# Side-chain swaps in a minibinder against a cyclophilin-like protein

The target is the Cyclophilin TM1367-like domain-containing protein from the Asgard group, or possibly one domain of it.

Target sequence: MQEHAMVDLSDTDIRLEFAFEGDVVLQGTINRIHGPLIVEDITARLPIEARAAYLDGEMKITLDISRGNAKPTSDVKRGDIAYMPLGDSLCIYLKDTHPFSRVNVLGRVTSDDSILDALVSVKRGGRVSIRRADE

Starting binder sequence: PSEADVEELRRLVDRLIASPDFTDENIREVERRAHKLYEAGFDQARAILKAFQEGLAEDDAREAARQ

The two are predicted to dock like this:
């Protein structure tokens, strides 16, 4: 049962929590409308335990869903949460940039900018847990 | 781009994993090559890059555990 009022705010929004090593906890949402199959596969695998790799404004978390493009773009904005098929990765962007390969923006970070900025300090290879925030 | 370029990328990735050398520059080079092959229709680039990312994460985890 979806037990939160947030279903009323968006029928397909899914609230995620990213718990990074070093006590950095980031909140965000993804939405099925942007990539139904990608979002469904991510959701079905939650909670996800993975390793995070930060490089040049991109926090990359390798998944194991092997999906193709839905609505690919070469341009991302700070706070975007996206899936990159080439790397089979969920990516969180700390700056407006052009990723090295096209990505499918699925949603947005909802935490304060200071929490997003803290991701630069997460050690490469550090652990991250991804879960639905409404559980 | 050709099948030979795919094999060159595979060999580069294998070398970087076997004698770990995961500098930012090496990461960007692997990413750049994988992207070019992927856009040219060589889907093998996905598997090669994923293996590279897994090797990177495994190396980082081993280094973290020793500290």
């Amino acid at each position: 049962m979806q037990e939160h009022a947030m279903v009323d705010l968006s029928d397909t929004d899914i609230r995620l929590e990213f718990a990074f090593e070093g006590d950095v906890v980031l909140q965000g949402t993804i939405n099925r409308i942007h990539g139904p199959l990608i979002v469904e596969d991510i959701t079905a695998r939650l909670p996800i335990e993975a390793r995070a790799a930060y490089l040049d404004g991109e926090m990359k978390i390798t998944l194991d869903i092997s999906r193709g493009n839905a609505k690919p773009t070469s341009d991302v904005k700070r706070g975007d949460i996206a899936y990159m098929p080439l790397g089979d990765s969920l990516c969180i962007y700390l700056k407006d940039t052009h990723p090295f390969s096209r990505v499918n923006v699925l949603g947005r970070v909802t935490s304060d900018d200071s929490i997003l900025d803290a991701l630069v300090s997460v050690k490469r290879g550090g652990r991250v847990s991804i879960r639905r925030a409404d559980e | 781009p050709s099948e030979a370029d795919v094999e060159e990328l595979r060999r580069l990735v294998d070398r970087l994993i076997a004698s770990p050398d995961f500098t930012d520059e090496n990461i960007r080079e692997v990413e750049r090559r994988a992207h070019k092959l992927y856009e040219a229709g060589f889907d093998q680039a996905r598997a090669i890059l994923k293996a590279f990312q897994e090797g990177l994460a495994e190396d980082d985890a081993r280094e973290a555990a020793r500290q």

All structures and changes in binding described here are computed predictions, not measurements.

## 1. Arg28Pro

Arg28, in the binder's helix 2, rests against the target's Leu55. Swapping it for proline is predicted to be neutral, so the starting design remains the parent, the best design so far. Pro28 has no lasting contact, which suggests that the arginine's packing adds little.

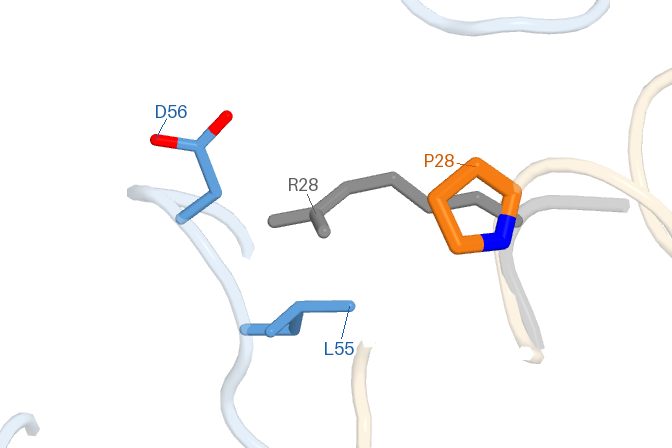
Arg28Pro near target Leu55 and Asp56, with the old side chain gray, the new one orange and target residues blue. Each close-up shows one of several predicted models, with close polar atoms joined by dashes; the text counts only contacts that most of the models share.

## 2. Glu31Met

Glu31, in helix 2, touches the target's Phe100 and lies near the like charge of its Glu58. The calculation disfavors methionine here. Met31 still meets Phe100, but binder Leu49 loses its contact with that ring, which may outweigh any relief from charge repulsion.

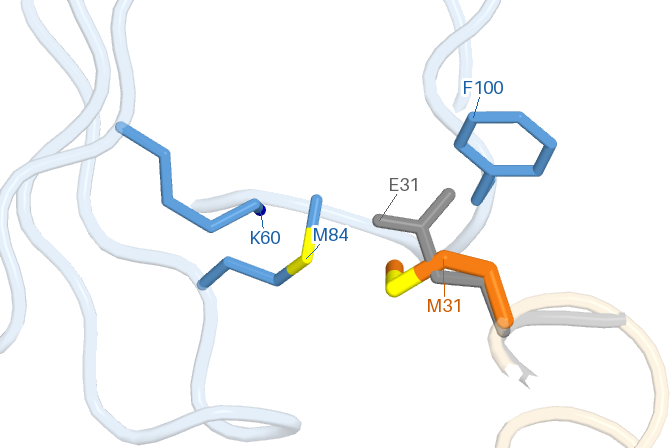
Glu31Met with target Lys60, Met84 and Phe100.

## 3. Gln53Arg and Ala64Val

In helix 3, Gln53 hydrogen-bonds to the target's Thr62, Ser89 and Gly87 backbone, while Ala64 grazes its Lys123. The pair of swaps is predicted to be neutral and is not kept. Arg53 gives up those bonds and lies against the target's Lys60, also positive, and Val64 stays marginal. The glutamine's bonds therefore seem dispensable.

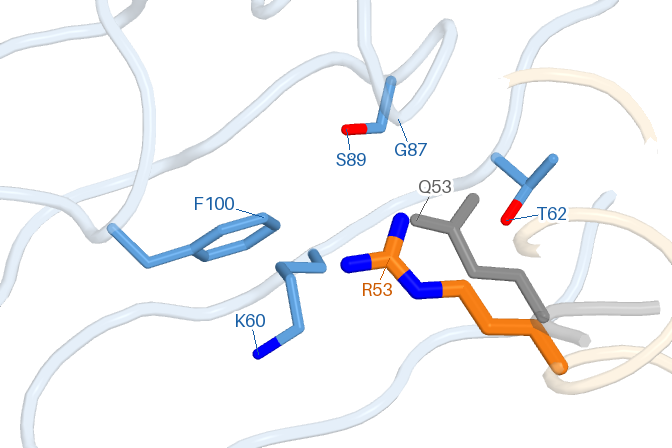
Gln53Arg with target Lys60, Thr62, Gly87 and Ser89.

## 4. Asp59His

Asp59 sits in helix 3 with no persistent target contact. Histidine is predicted to be beneficial, and this mutant becomes the parent. His59 has no steady partner either. Elsewhere, binder Glu31 no longer sits near target Glu58, but binder Asp24 loses its salt bridge to target Arg124. The contacts do not readily explain the gain.

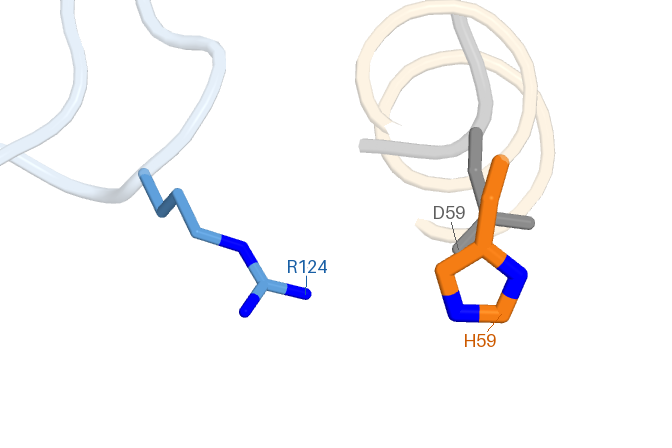
Asp59His with target Arg124.

## 5. Leu12Phe and Leu49Phe

Leu12, in helix 1, lies off the interface, whereas Leu49, in helix 3, touches the target's Leu86 and Phe100. The calculation favors the mutant, and both swaps carry forward. Phe49 keeps those partners and adds target Gly87, while Phe12 stays out of contact. The ring may fill this nonpolar patch more fully, but neither swap is tested alone.

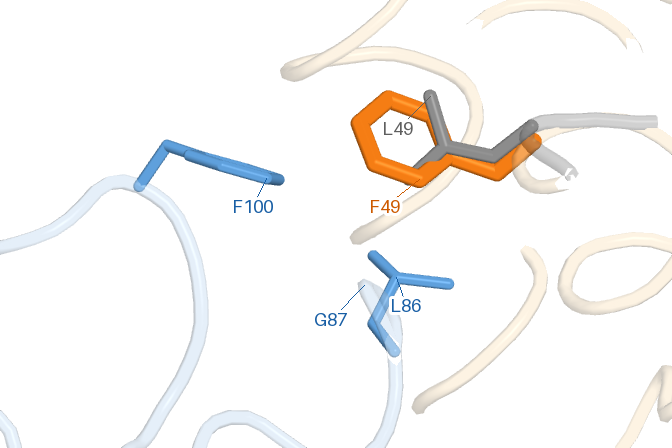
Leu49Phe with target Leu86, Gly87 and Phe100.

## 6. Glu39Tyr and Arg46Trp

Glu39, in helix 2, forms a salt bridge with the target's Arg102. Arg46, in helix 3, hydrogen-bonds to the target's Tyr83 and the backbone of its Arg67 and Pro85. Replacing both is predicted to be strongly deleterious. The mutant cannot be placed reliably on the target, plausibly because bulky aromatics cannot reproduce these polar links.

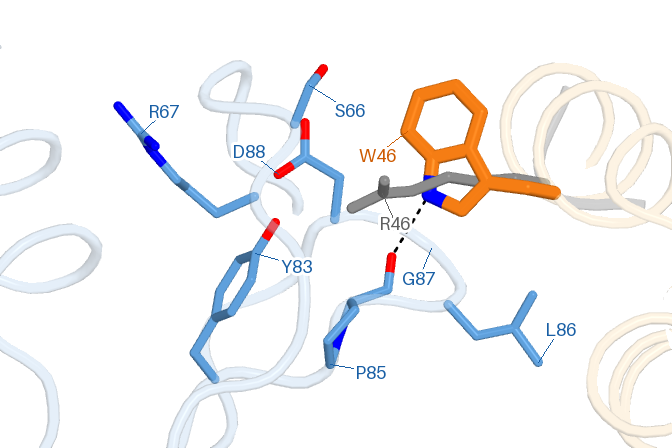
Arg46Trp with target Ser66, Arg67, Tyr83, Pro85 and Leu86.

## 7. Ala34Gly and Tyr38Pro

Ala34 and Tyr38, a turn apart in helix 2, both lean on the target's Leu86. This mutant is heavily disfavored by the calculation, and no trustworthy bound arrangement emerges. Glycine loosens helices and proline interrupts their backbone hydrogen bonds, so the helix itself may suffer.

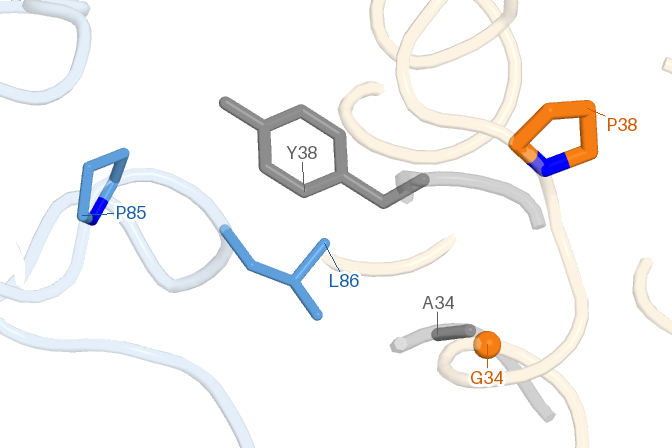
Ala34Gly and Tyr38Pro laid onto the parent's pose, with target Pro85 and Leu86.

## 8. His35Ser and Gln53Ala

His35, in helix 2, hydrogen-bonds to the target's Ser101 and Phe100 backbone, and Gln53 to its Gly87 backbone. Shortening both is predicted to be deleterious. Ser35 keeps the bond to Phe100 but not to Ser101, and Ala53 loses touch with the target. Either loss could contribute.

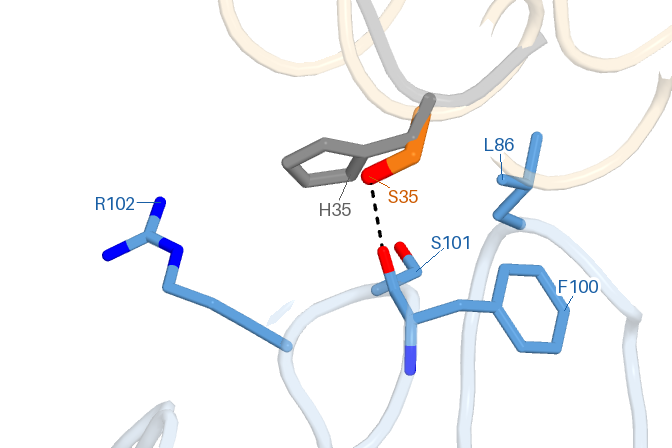
His35Ser with target Leu86, Phe100, Ser101 and Arg102.

## 9. Ala57Gly

Ala57, in helix 3, only brushes the target's Arg51. The calculation is indifferent to glycine, so alanine stays. Gly57 makes the same glancing contact, suggesting that the methyl group matters little.

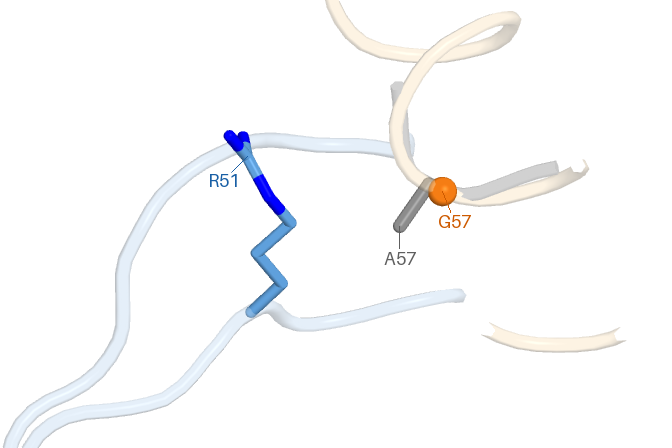
Ala57Gly with target Arg51.

## 10. His35Thr and Ala45Phe

His35 bonds to the target's Phe100 and Ser101, while Ala45, in helix 3, skims its Leu86. Together the swaps are predicted to be highly deleterious. Phe45 presses on Leu86, but Thr35 makes neither hydrogen bond. Binder Glu39 and Arg46 also lose their links to target Arg102 and Arg67, respectively. The branched threonine, the added bulk or both may unsettle this region.

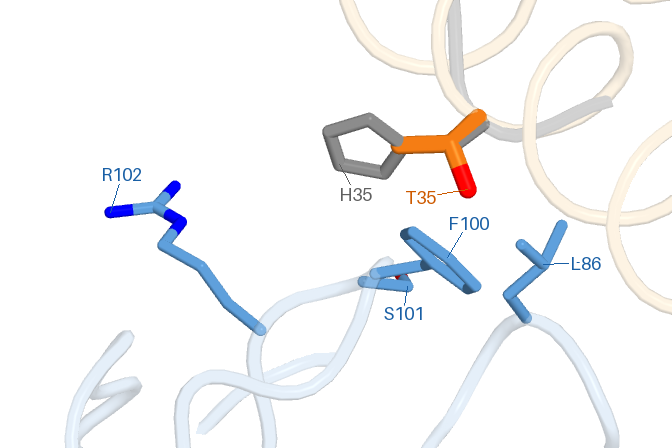
His35Thr with target Leu86, Phe100, Ser101 and Arg102.

## 11. Ala34Phe and Gln53Asn

Ala34 sits against the target's Leu86, and Gln53 reaches its Gly87 backbone. The calculation strongly disfavors this pair and yields no dependable complex. Position 53 accepts arginine in mutant 3, so crowding by Phe34 is a reasonable suspect, though the two effects are not separated.

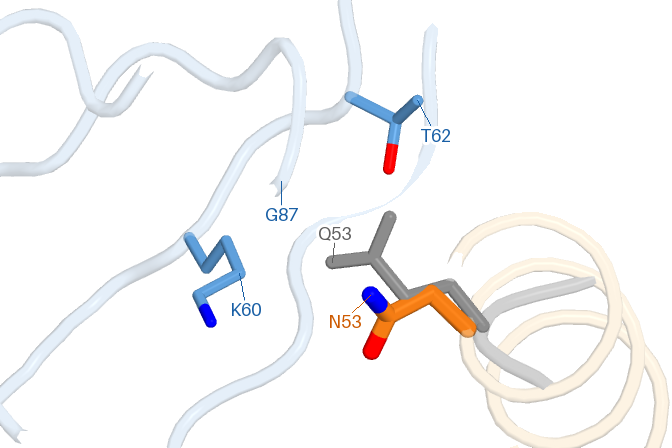
Gln53Asn with target Lys60, Thr62 and Gly87.

## 12. Phe49Asn and Lys50Leu

Phe49 covers the target's Leu86, Gly87 and Phe100, and neighboring Lys50 forms salt bridges with target Asp64 and Asp88. The mutant is predicted to be severely deleterious. Asn49 bonds to the Leu86 backbone but leaves Phe100, while Leu50 touches Gly87 and cannot pair with the aspartates. Lost nonpolar packing and lost charge pairing are both likely costs.

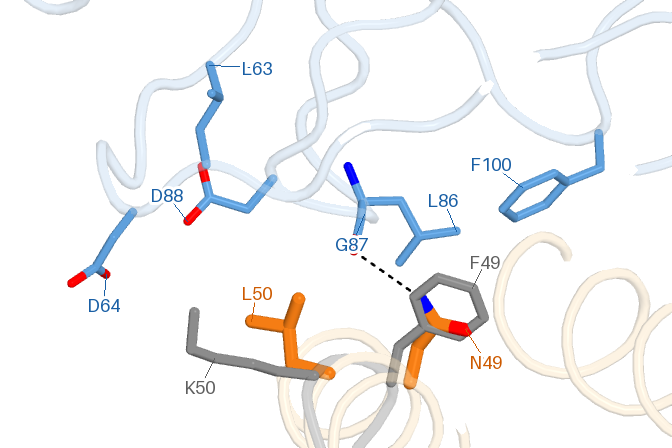
Phe49Asn and Lys50Leu with target Asp64, Leu86, Gly87, Asp88 and Phe100.

## 13. His35Asn and Phe49Leu

His35 hydrogen-bonds to the target's Phe100 and Ser101, and Phe49 spans its Leu86, Gly87 and Phe100. These swaps come out neutral in the calculation, leaving the parent unchanged. Asn35 makes both hydrogen bonds, its amide apparently standing in for the histidine ring. Leu49 misses Gly87 but holds the other two partners, so an aromatic ring seems unnecessary there.

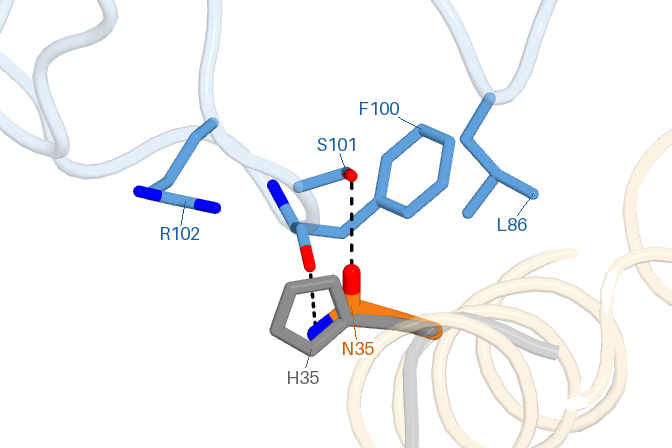
His35Asn with target Leu86, Phe100, Ser101 and Arg102.

## 14. Arg28Lys and Asp60Glu

In this parent, Arg28 pairs with the target's Asp56, and Asp60, in helix 3, with its Arg124. The two charge-preserving swaps are disfavored by the calculation. Both salt bridges survive, Lys28 adds packing against target Leu55 and Asp56, and Glu60 bonds to the backbone of target Gly125. These contacts leave the result unexplained.

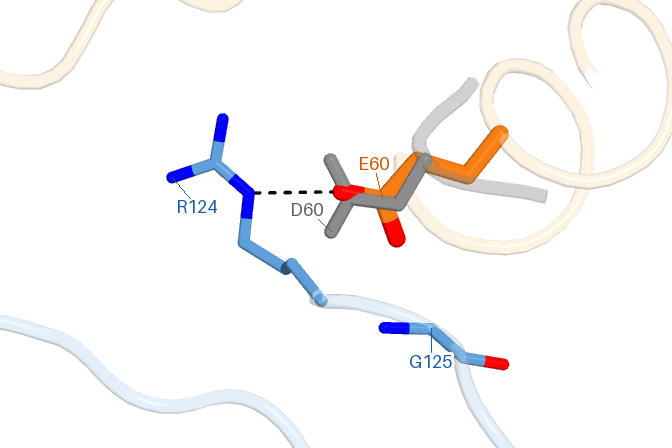
Asp60Glu with target Arg124 and Gly125.

## 15. His35Arg and Tyr38Met

His35 engages the target's Phe100 and Ser101, and Tyr38 lies on its Leu86. A strongly deleterious effect is predicted. Met38 still touches Leu86 and Arg35 keeps the bond to the Phe100 backbone, but contact with Ser101 disappears, as does the bridge from binder Glu39 to target Arg102. A long, positive side chain may fit poorly so near Arg102, although losing the tyrosine could also matter.

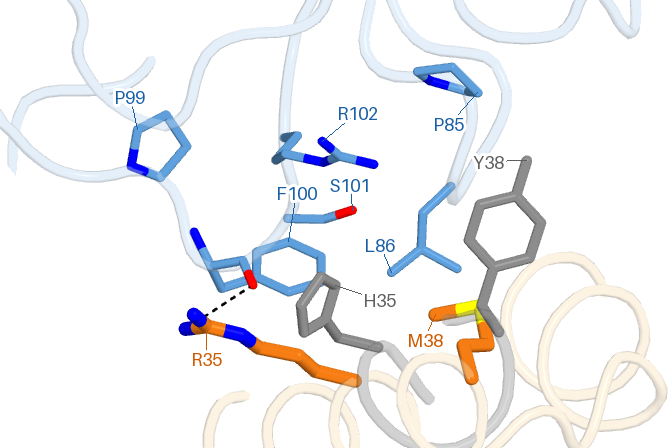
His35Arg and Tyr38Met with target Leu86, Phe100, Ser101 and Arg102.

## 16. His35Asn

Here His35, with its bonds to the target's Ser101 and Phe100 backbone, is swapped alone. Asparagine is predicted to be neutral, and histidine is retained. Asn35 preserves both bonds and also touches target Leu86. Serine, threonine and arginine all lack the Ser101 bond in their disfavored double mutants, which suggests that reaching both partners matters.

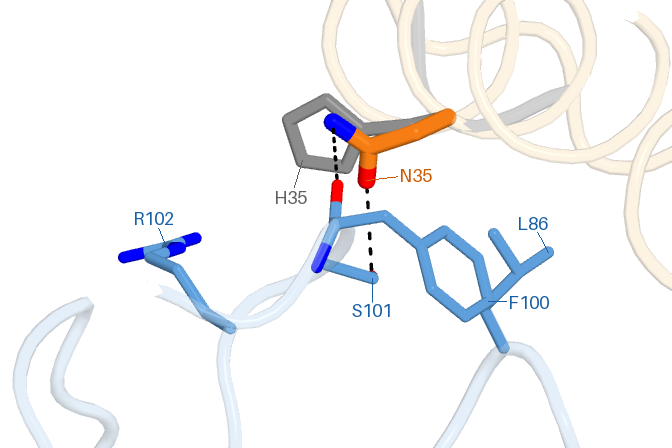
His35Asn with target Leu86, Phe100, Ser101 and Arg102.

## 17. Glu31Gln and Phe49Leu

Glu31 and Phe49 both touch the target's Phe100, and Phe49 also meets its Leu86 and Gly87. The pair is predicted to be beneficial and gives the new parent. Gln31 and Leu49 keep those contacts, binder Asp24 and Ile27 settle on target Leu55, and the backbone of binder Phe22 bonds to target Arg124.

The same added contacts appear in the neutral mutant 13, which also has Leu49, so they are not a sufficient explanation. An uncharged but polar residue may suit position 31 better than glutamate or methionine, though Glu31Gln is not tested alone.

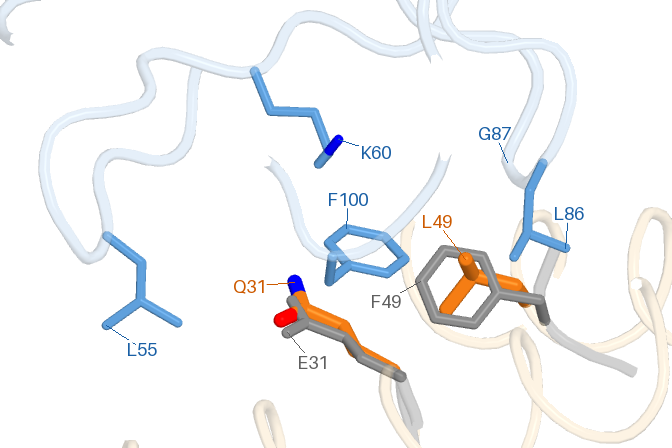
Glu31Gln and Phe49Leu with target Leu55, Lys60, Leu86, Gly87 and Phe100.

## 18. Glu39Trp

Glu39 holds the salt bridge to the target's Arg102. The calculation strongly disfavors tryptophan in its place. Trp39 makes only slight contact with Arg102, and no other contact is lost. This single swap points to an important charge pair, although the bulk of the ring may add to the penalty.

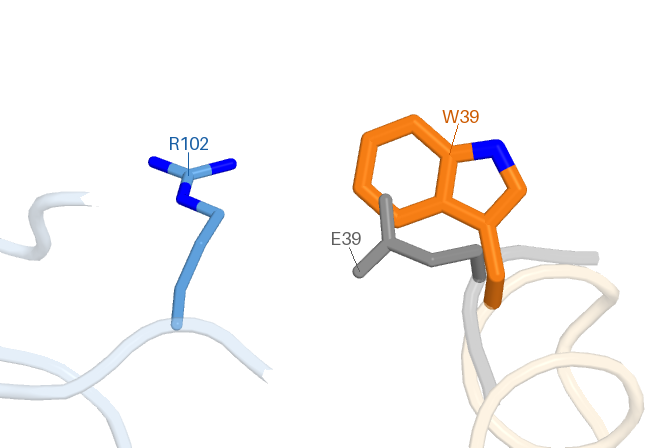
Glu39Trp with target Arg102.

## 19. Ile27Met and Arg46Ala

Ile27, in helix 2, rests on the target's Leu55, while Arg46 touches its Leu86 and bonds to the backbone of its Arg67 and Pro85. This mutant is predicted to be deleterious. Met27 and Ala46 keep the nonpolar contacts, so the missing backbone bonds are the likelier cause, though Met27 may play a part.

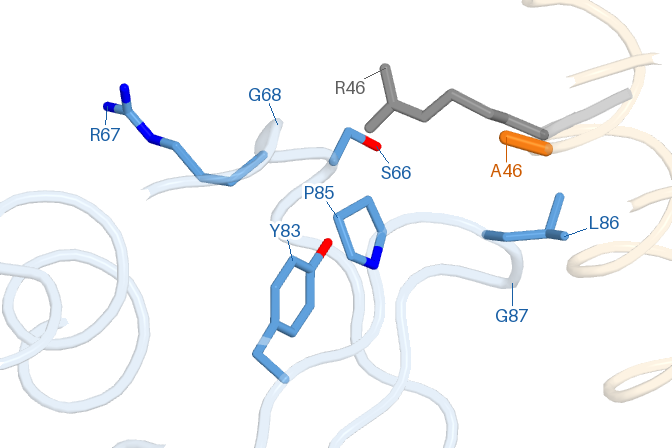
Arg46Ala with target Arg67, Tyr83, Pro85 and Leu86.

## The best design and what the target wants

Mutant 17 is the best overall and is predicted to bind far better than the start. It carries Leu12Phe, Glu31Gln and Asp59His, with position 49 back at leucine. Neither Phe12 nor His59 steadily touches the target, so direct contacts tell only part of the story.

Final binder sequence: PSEADVEELRRFVDRLIASPDFTDENIREVQRRAHKLYEAGFDQARAILKAFQEGLAEHDAREAARQ

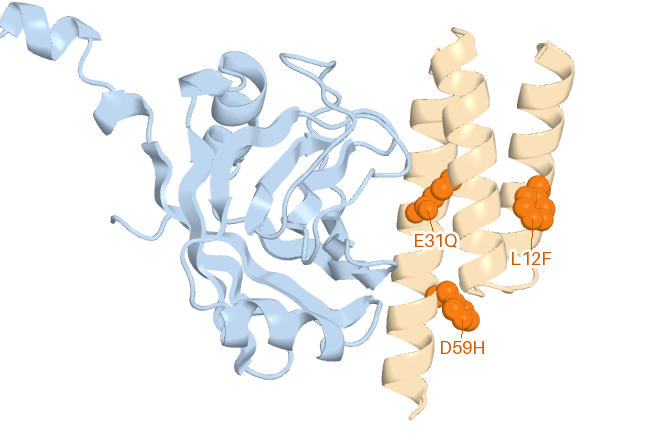
The final complex, with the target pale blue, the binder pale orange and side chains that differ from the start as orange spheres.

The predictions favor a binder whose helices 2 and 3 pack around the target's Leu86 and Phe100. On the binder, that means leucine or phenylalanine at 49, a small alanine at 34, tyrosine at 38 and probably glutamine at 31.

Around this patch they favor well-matched polar groups. Binder position 35 does best with histidine or asparagine, which reach both the target's Ser101 and its Phe100 backbone. Binder Glu39 pairs with target Arg102, binder Lys50 with target Asp64 and Asp88, and binder Arg46 with the target backbone at Arg67 and Pro85. Binder positions 28, 53 and 57 each tolerate at least one substantial change.

The clearest swaps to avoid, each disfavored alone, are tryptophan at 39 and methionine at 31. With less certainty about the individual swaps, the double mutants also argue against helix breakers at 34 and 38, added bulk at 34 or 45, a polar residue at 49, and removing the positive side chains at 46 and 50.